# Substitutions in a nanobody designed against a periplasmic divalent cation tolerance protein

The target is a periplasmic divalent cation tolerance protein from Pseudomonadota.

Target sequence: MHSQYIQLQVTVNDRKLAEQLIRALLQKRLIACGQCLPKMDSYYQWQGKIAIDEEYLLLLKTRRQHYQAAEQMIIKHHPYETPEIIATDIAVGHKAYLTWIQDET

Starting nanobody (both chains are numbered sequentially): QVQLQESGGGLVQPGGSLRLSCAASGLTSSIAATGWFRQAPGKEREFVAMIKRSGLYTDYADSVKGRFTISRDNGKNTVYLQMDSLKPEDTAVYYCAARYNPRSSRPGPDEFDSWGQGTQVTVSS

The predicted pose of the binder on its target:
Amino acid sequence: MHSQYIQLQVTVNDRKLAEQLIRALLQKRLIACGQCLPKMDSYYQWQGKIAIDEEYLLLLKTRRQHYQAAEQMIIKHHPYETPEIIATDIAVGHKAYLTWIQDET
Amino acid sequence: QVQLQESGGGLVQPGGSLRLSCAASGLTSSIAATGWFRQAPGKEREFVAMIKRSGLYTDYADSVKGRFTISRDNGKNTVYLQMDSLKPEDTAVYYCAARYNPRSSRPGPDEFDSWGQGTQVTVSS
Repeated sequence: MHSQYIQLQVTVNDRKLAEQLIRALLQKRLIACGQCLPKMDSYYQWQGKIAIDEEYLLLLKTRRQHYQAAEQMIIKHHPYETPEIIATDIAVGHKAYLTWIQDET
Repeated sequence: QVQLQESGGGLVQPGGSLRLSCAASGLTSSIAATGWFRQAPGKEREFVAMIKRSGLYTDYADSVKGRFTISRDNGKNTVYLQMDSLKPEDTAVYYCAARYNPRSSRPGPDEFDSWGQGTQVTVSS
């Protein structure tokens, strides 16, 4: 069962870029809400070693129908060649909040 | 392994233009981003511009914004730096560099894995 509502998860390594992405997505009504979490350490495999980078996690609320357009906009403004862009279903939520996501996207 | 070869440097008058080329060969699918750096005598190598493999994102040092344009040729493994409105302060050896890590965007030279030999650009009367 696929929810109409999704949360996108995107990482970037620049706080100004995070703000610019969220503002651009909001202006195009591709998301209703975006949060930028505090700076974190990201651990990943690279060339047989564990790399550690400082990044910011973005949580973006929207509707499933907007995923492809949101992904395209994020890729266009993202300096990584292979950025983390994934989505999870919002299985349940406060009805008024979900209705608001629909109204603002 | 990736090999990078710069070309297009030379002597030009202030206000003039040059176009640098960076031809890549070898395992070019490993390249996530290509950048240009420059080094004047007695100074540290500094970031000039970068373009990611897809071509969808570019970045520039503040000192060259509006004057330099980085671009890539589809399918030819060549990246260009169009340098307009050149100033004496742009005089340097220009290096092409490739970054392999697809999850990195920092402009420092430590983030780049392969380097060309460099091409001299001289801007003088």

All structures and binding outcomes described here are computed predictions, not measurements.

Step 1. R103F changes a CDR3 arginine that lies against target Y44 and forms a salt bridge with target E55. The substitution is predicted to strengthen binding, and the variant becomes the current lead. The phenylalanine gives up the salt bridge but touches target Y44, W46 and T82, and covering this largely aromatic patch is probably worth more than the charge pair. Nearby, binder P102 gains contact with target E81, and binder S104 forms a hydrogen bond to target D53. Binder S105 now bonds to target N13 through its backbone, while binder Y100 eases away from target W46.

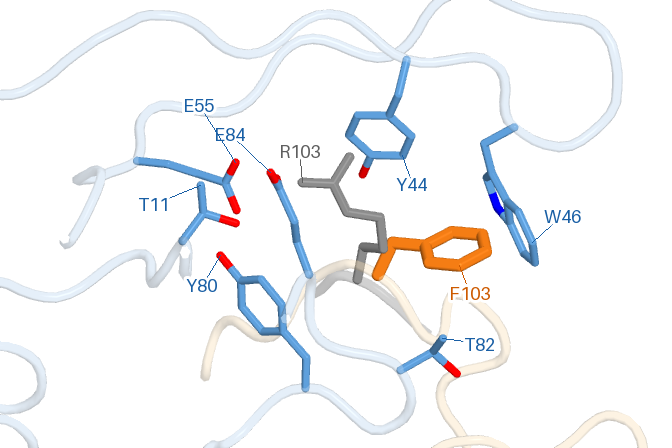
R103F is shown with target Y44, W46, E55 and T82, with the old side chain in gray, the new one in orange and target residues in blue. Here and below, any dashes link polar atoms that lie close in one sampled model; a bond that most other predictions lack is treated as absent in the text.

Step 2. Y57H replaces a CDR2 tyrosine that rests on target H77, H78 and P79. This variant comes out behind in the prediction and is set aside. Histidine keeps those contacts and even adds a hydrogen bond to the backbone of H77. Its smaller, more polar ring may cover the surface less well, a loss that the new bond apparently does not repay.

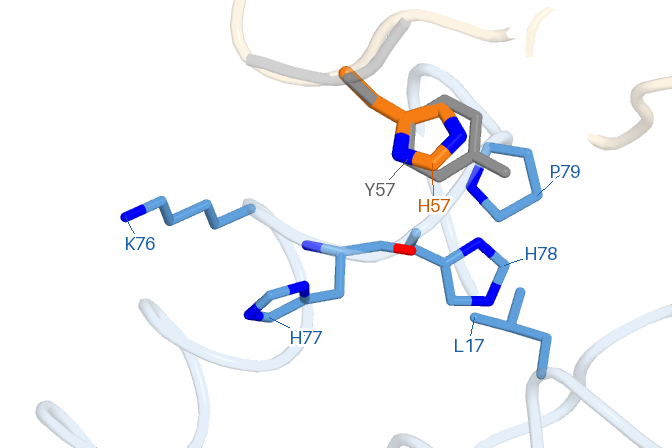
Y57H is shown beside target H77, H78 and P79.

Step 3. N101H alters the CDR3 asparagine that hydrogen-bonds to target Y44 and leans on target W46. It is predicted to be severely damaging, and N101 stays. The variant has no reliable bound arrangement from which to read contacts. Histidine can form hydrogen bonds, but its bulkier ring may be unable to reproduce the geometry of the amide.

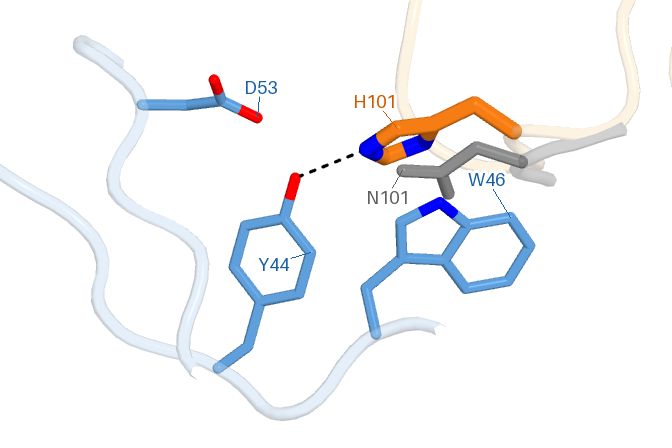
N101H is shown with target Y44, W46 and D53.

Step 4. S105G removes the side chain of a CDR3 serine that contacts target P79 and Y80 and bonds through its backbone to target N13. The change is predicted to be tolerated but brings no clear gain, so the serine is retained. Glycine only grazes these residues, which suggests that the serine's contacts contribute little.

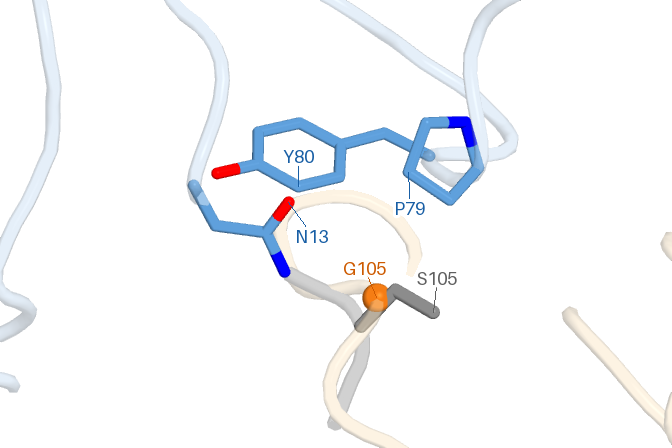
S105G is shown near target N13, P79 and Y80.

Step 5. N101L puts leucine in place of the asparagine that meets target Y44 and W46. Predicted binding is greatly weakened, and the current lead stands. No dependable complex emerges. Leucine resembles asparagine in size and branching but has no polar group, so the missing hydrogen bond to Y44 is a plausible cause.

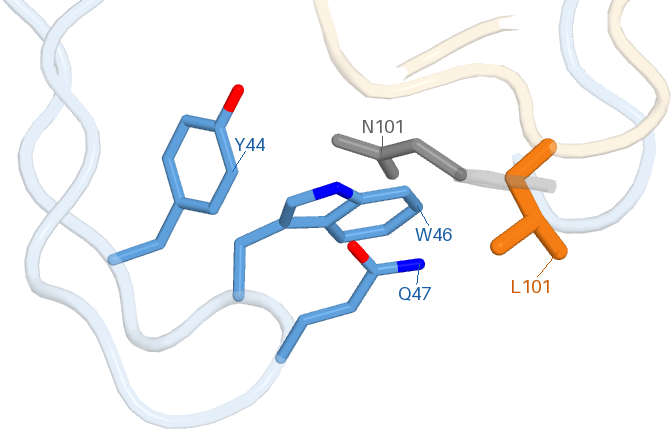
N101L is shown with target Y44, W46 and Q47.

Step 6. P102Y replaces a CDR3 proline that sits against target W46, E81 and T82, with backbone-to-backbone hydrogen bonding to the latter two. The substitution is predicted to impair binding severely and is dropped. The variant's placement on the target is uncertain. Proline probably holds the loop in shape for the backbone pairing, whereas tyrosine loosens that restraint and needs much more room.

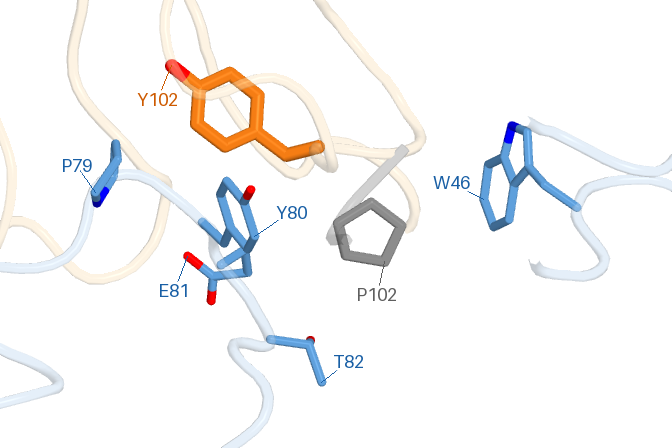
P102Y is shown with the variant laid onto the earlier design's pose, beside target W46, E81 and T82.

Step 7. A32K lengthens a small CDR1 side chain that touches target E81. The variant falls far behind in the prediction, so alanine remains. Lysine still touches E81 but forms no salt bridge with it. Binder K52 gains contact with target P79 and Y80, the bond from binder S104 to target D53 disappears, and binder S105 no longer uses its backbone to bond to target N13. These shifts suggest that the long side chain disturbs the neighbouring loops.

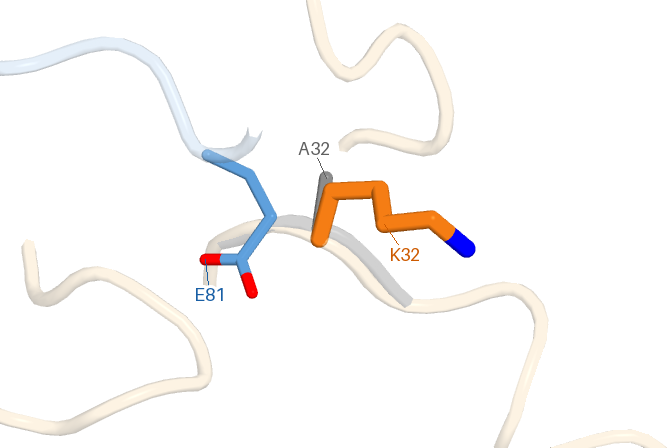
A32K is shown next to target E81.

Step 8. Y57L exchanges the binder ring lying on target H77, H78 and P79 for a branched aliphatic group. This is predicted to weaken binding sharply, and the tyrosine is kept. Leucine reaches H77 and P79 but loses H78. Since histidine costs less here, a flat ring seems to matter more than hydrophobicity alone.

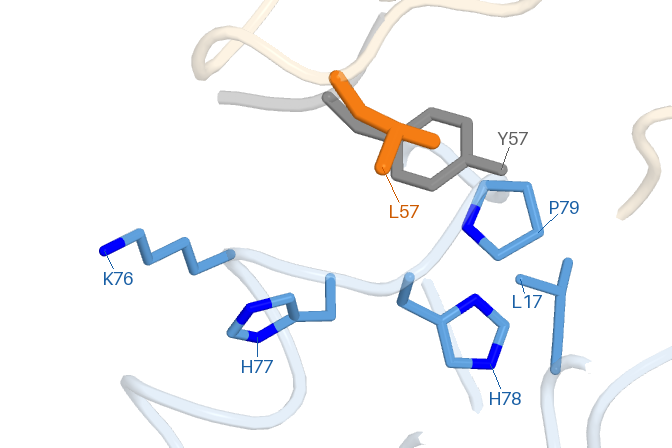
Y57L is shown beside target H77, H78 and P79.

Step 9. N101V substitutes valine for the asparagine bonded to target Y44 and resting on target W46. The predicted damage is large, and the current lead is unchanged. The variant cannot be placed on the target with confidence. Valine is compact, so excess bulk is unlikely to be the whole explanation at this position; like leucine, it cannot supply the hydrogen bond.

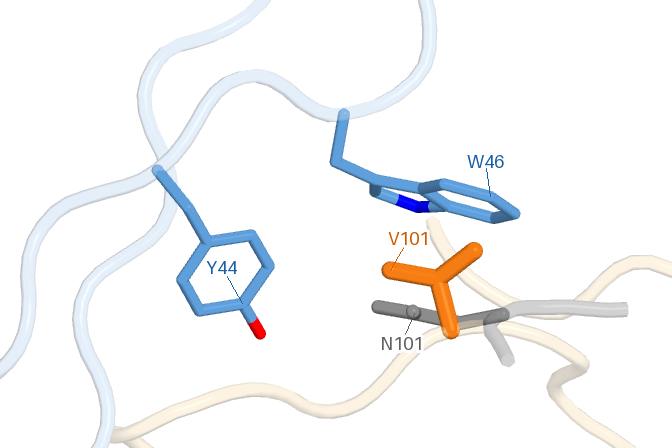
N101V is shown with target Y44 and W46.

Step 10. R99F changes a CDR3 arginine that has no persistent contact with the target. It is predicted to be advantageous and joins R103F in the current lead. The phenylalanine makes no lasting contact either, so the interface does not explain the gain. An effect on how the loop packs against the rest of the nanobody is one possibility.

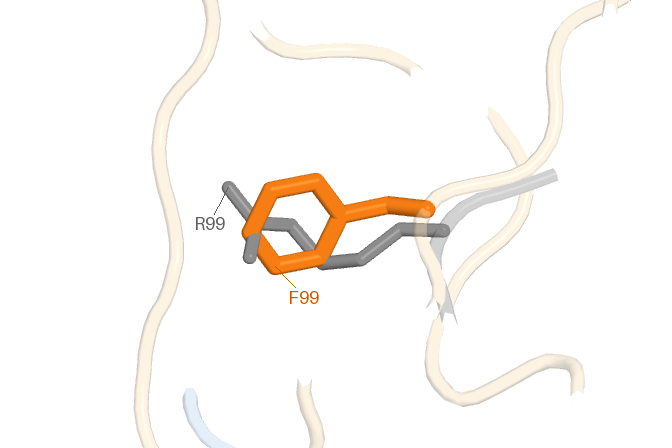
R99F is shown, with no target residue close enough to be drawn.

Step 11. N101M introduces a flexible, sulfur-containing side chain where asparagine engages target Y44 and W46. The prediction puts this variant far behind, and it is discarded. Again there is no trustworthy model of the complex. Taken with histidine, leucine and valine, the result suggests that the site needs both the small size and the hydrogen-bonding geometry of asparagine.

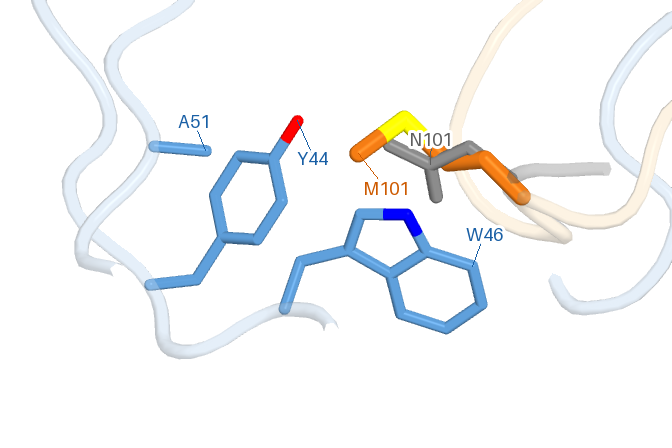
N101M is shown with target Y44, W46 and A51.

Step 12. R53W replaces a CDR2 arginine that lies along target E81 and hydrogen-bonds to it through the backbone. The substitution is predicted to impair binding and is not carried forward. Tryptophan scarcely reaches E81, and its backbone bond is gone, although binder S54 makes a new hydrogen bond to E81 and binder K52 gains contact with target H78. A slender, positive side chain probably suits this acidic neighbour better than a broad ring.

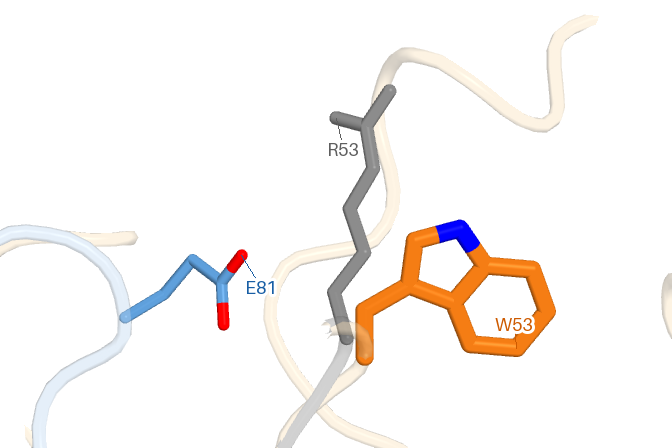
R53W is shown next to target E81.

Step 13. Y57I places isoleucine at the binder position that covers target H77, H78 and P79. It is predicted to be highly damaging, so Y57 stays. No convincing bound structure is obtained. As with leucine, a branched aliphatic side chain appears to be a poor replacement for a flat ring.

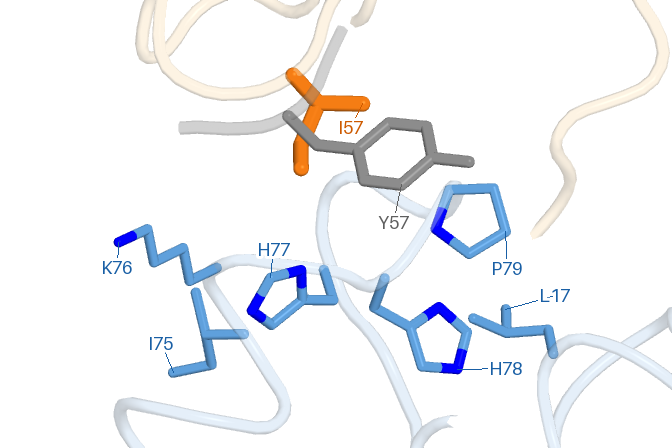
Y57I is shown beside target H77, H78 and P79.

Step 14. D110E lengthens an acidic CDR3 residue that makes no regular contact with the target. Predicted binding is essentially unchanged, and the aspartate is kept. Glutamate also stays clear of the target and preserves the charge, which is consistent with a neutral result.

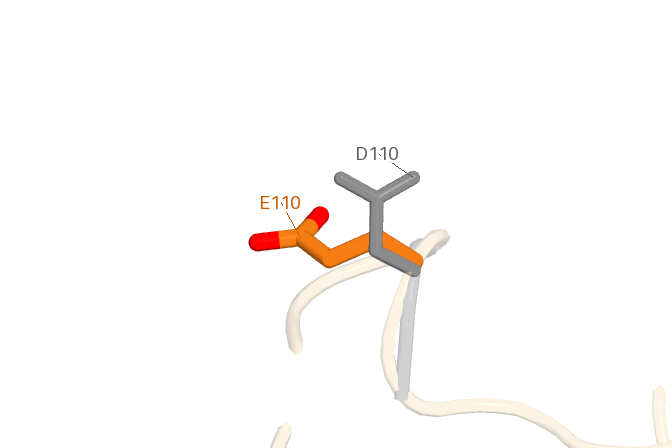
D110E is shown, with no target residue near enough to appear.

Step 15. P107R replaces a CDR3 proline that has no sustained contact with the target. The change is predicted to improve binding and enters the current lead alongside R103F/R99F. Arginine forms no steady contact of its own, leaving the gain unexplained by direct interactions. Greater loop freedom, or long-range attraction to acidic target residues, might contribute.

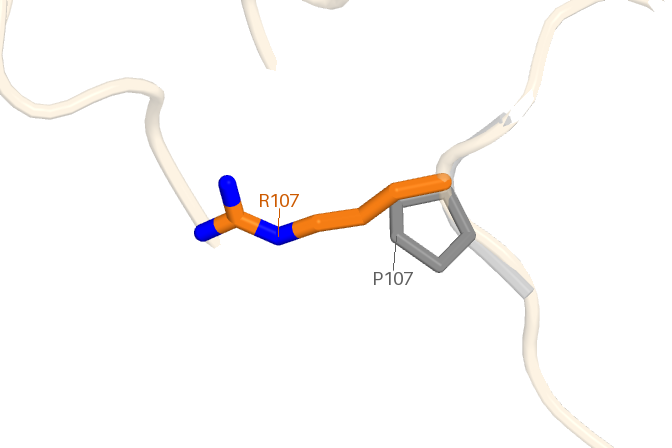
P107R is shown, with no target residue within drawing range.

Step 16. Y100L alters a CDR3 tyrosine that only brushes target W46 and Q47. The substitution is predicted to be tolerated, without a clear advantage, and is not adopted. Leucine touches the same residues just as lightly, so the ring at this position seems to add little.

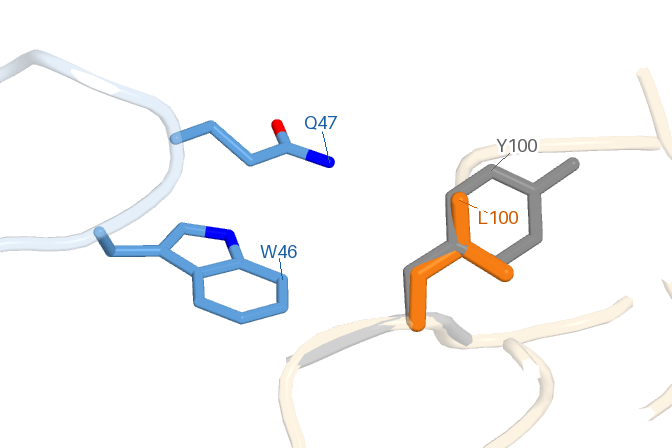
Y100L is shown near target W46 and Q47.

The best design overall carries R99F/R103F/P107R. It comes out far ahead of the starting nanobody in the prediction, and its interface is modelled with confidence.

Final sequence: QVQLQESGGGLVQPGGSLRLSCAASGLTSSIAATGWFRQAPGKEREFVAMIKRSGLYTDYADSVKGRFTISRDNGKNTVYLQMDSLKPEDTAVYYCAAFYNPFSSRRGPDEFDSWGQGTQVTVSS

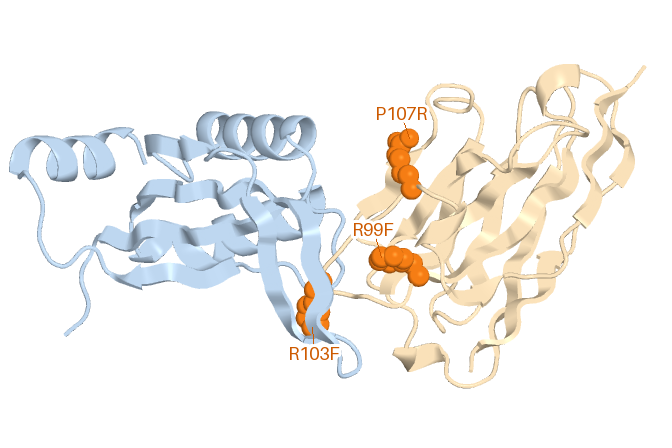
The whole final complex is shown with the target in pale blue, the binder in pale orange and the side chains that differ from the start as orange spheres.

The predictions favor a binder that engages both the target's Y44/W46 patch and its stretch from I75 to T82. In CDR3, they favor asparagine at 101 to bond to target Y44, proline at 102 to support backbone pairing with target E81 and T82, and phenylalanine at 103 to cover target Y44, W46 and T82. Binder S104 and R106, neither of them varied, add a hydrogen bond and a salt bridge to target D53.

In CDR2, the preferred residues are tyrosine at 57, over target H77 to P79, and arginine at 53, beside target E81. Binder K52 bonds to the backbone of target I75, H78 and Y80, and the backbone of binder S54 bonds to target E81, though neither position was tested. Away from direct contact, the predictions favor F99 and R107 in the binder, while positions 100, 105 and 110 accept the changes tried. They argue against replacing the amide at binder position 101, using aliphatic side chains or histidine at 57, and adding bulk at 32, 53 or 102.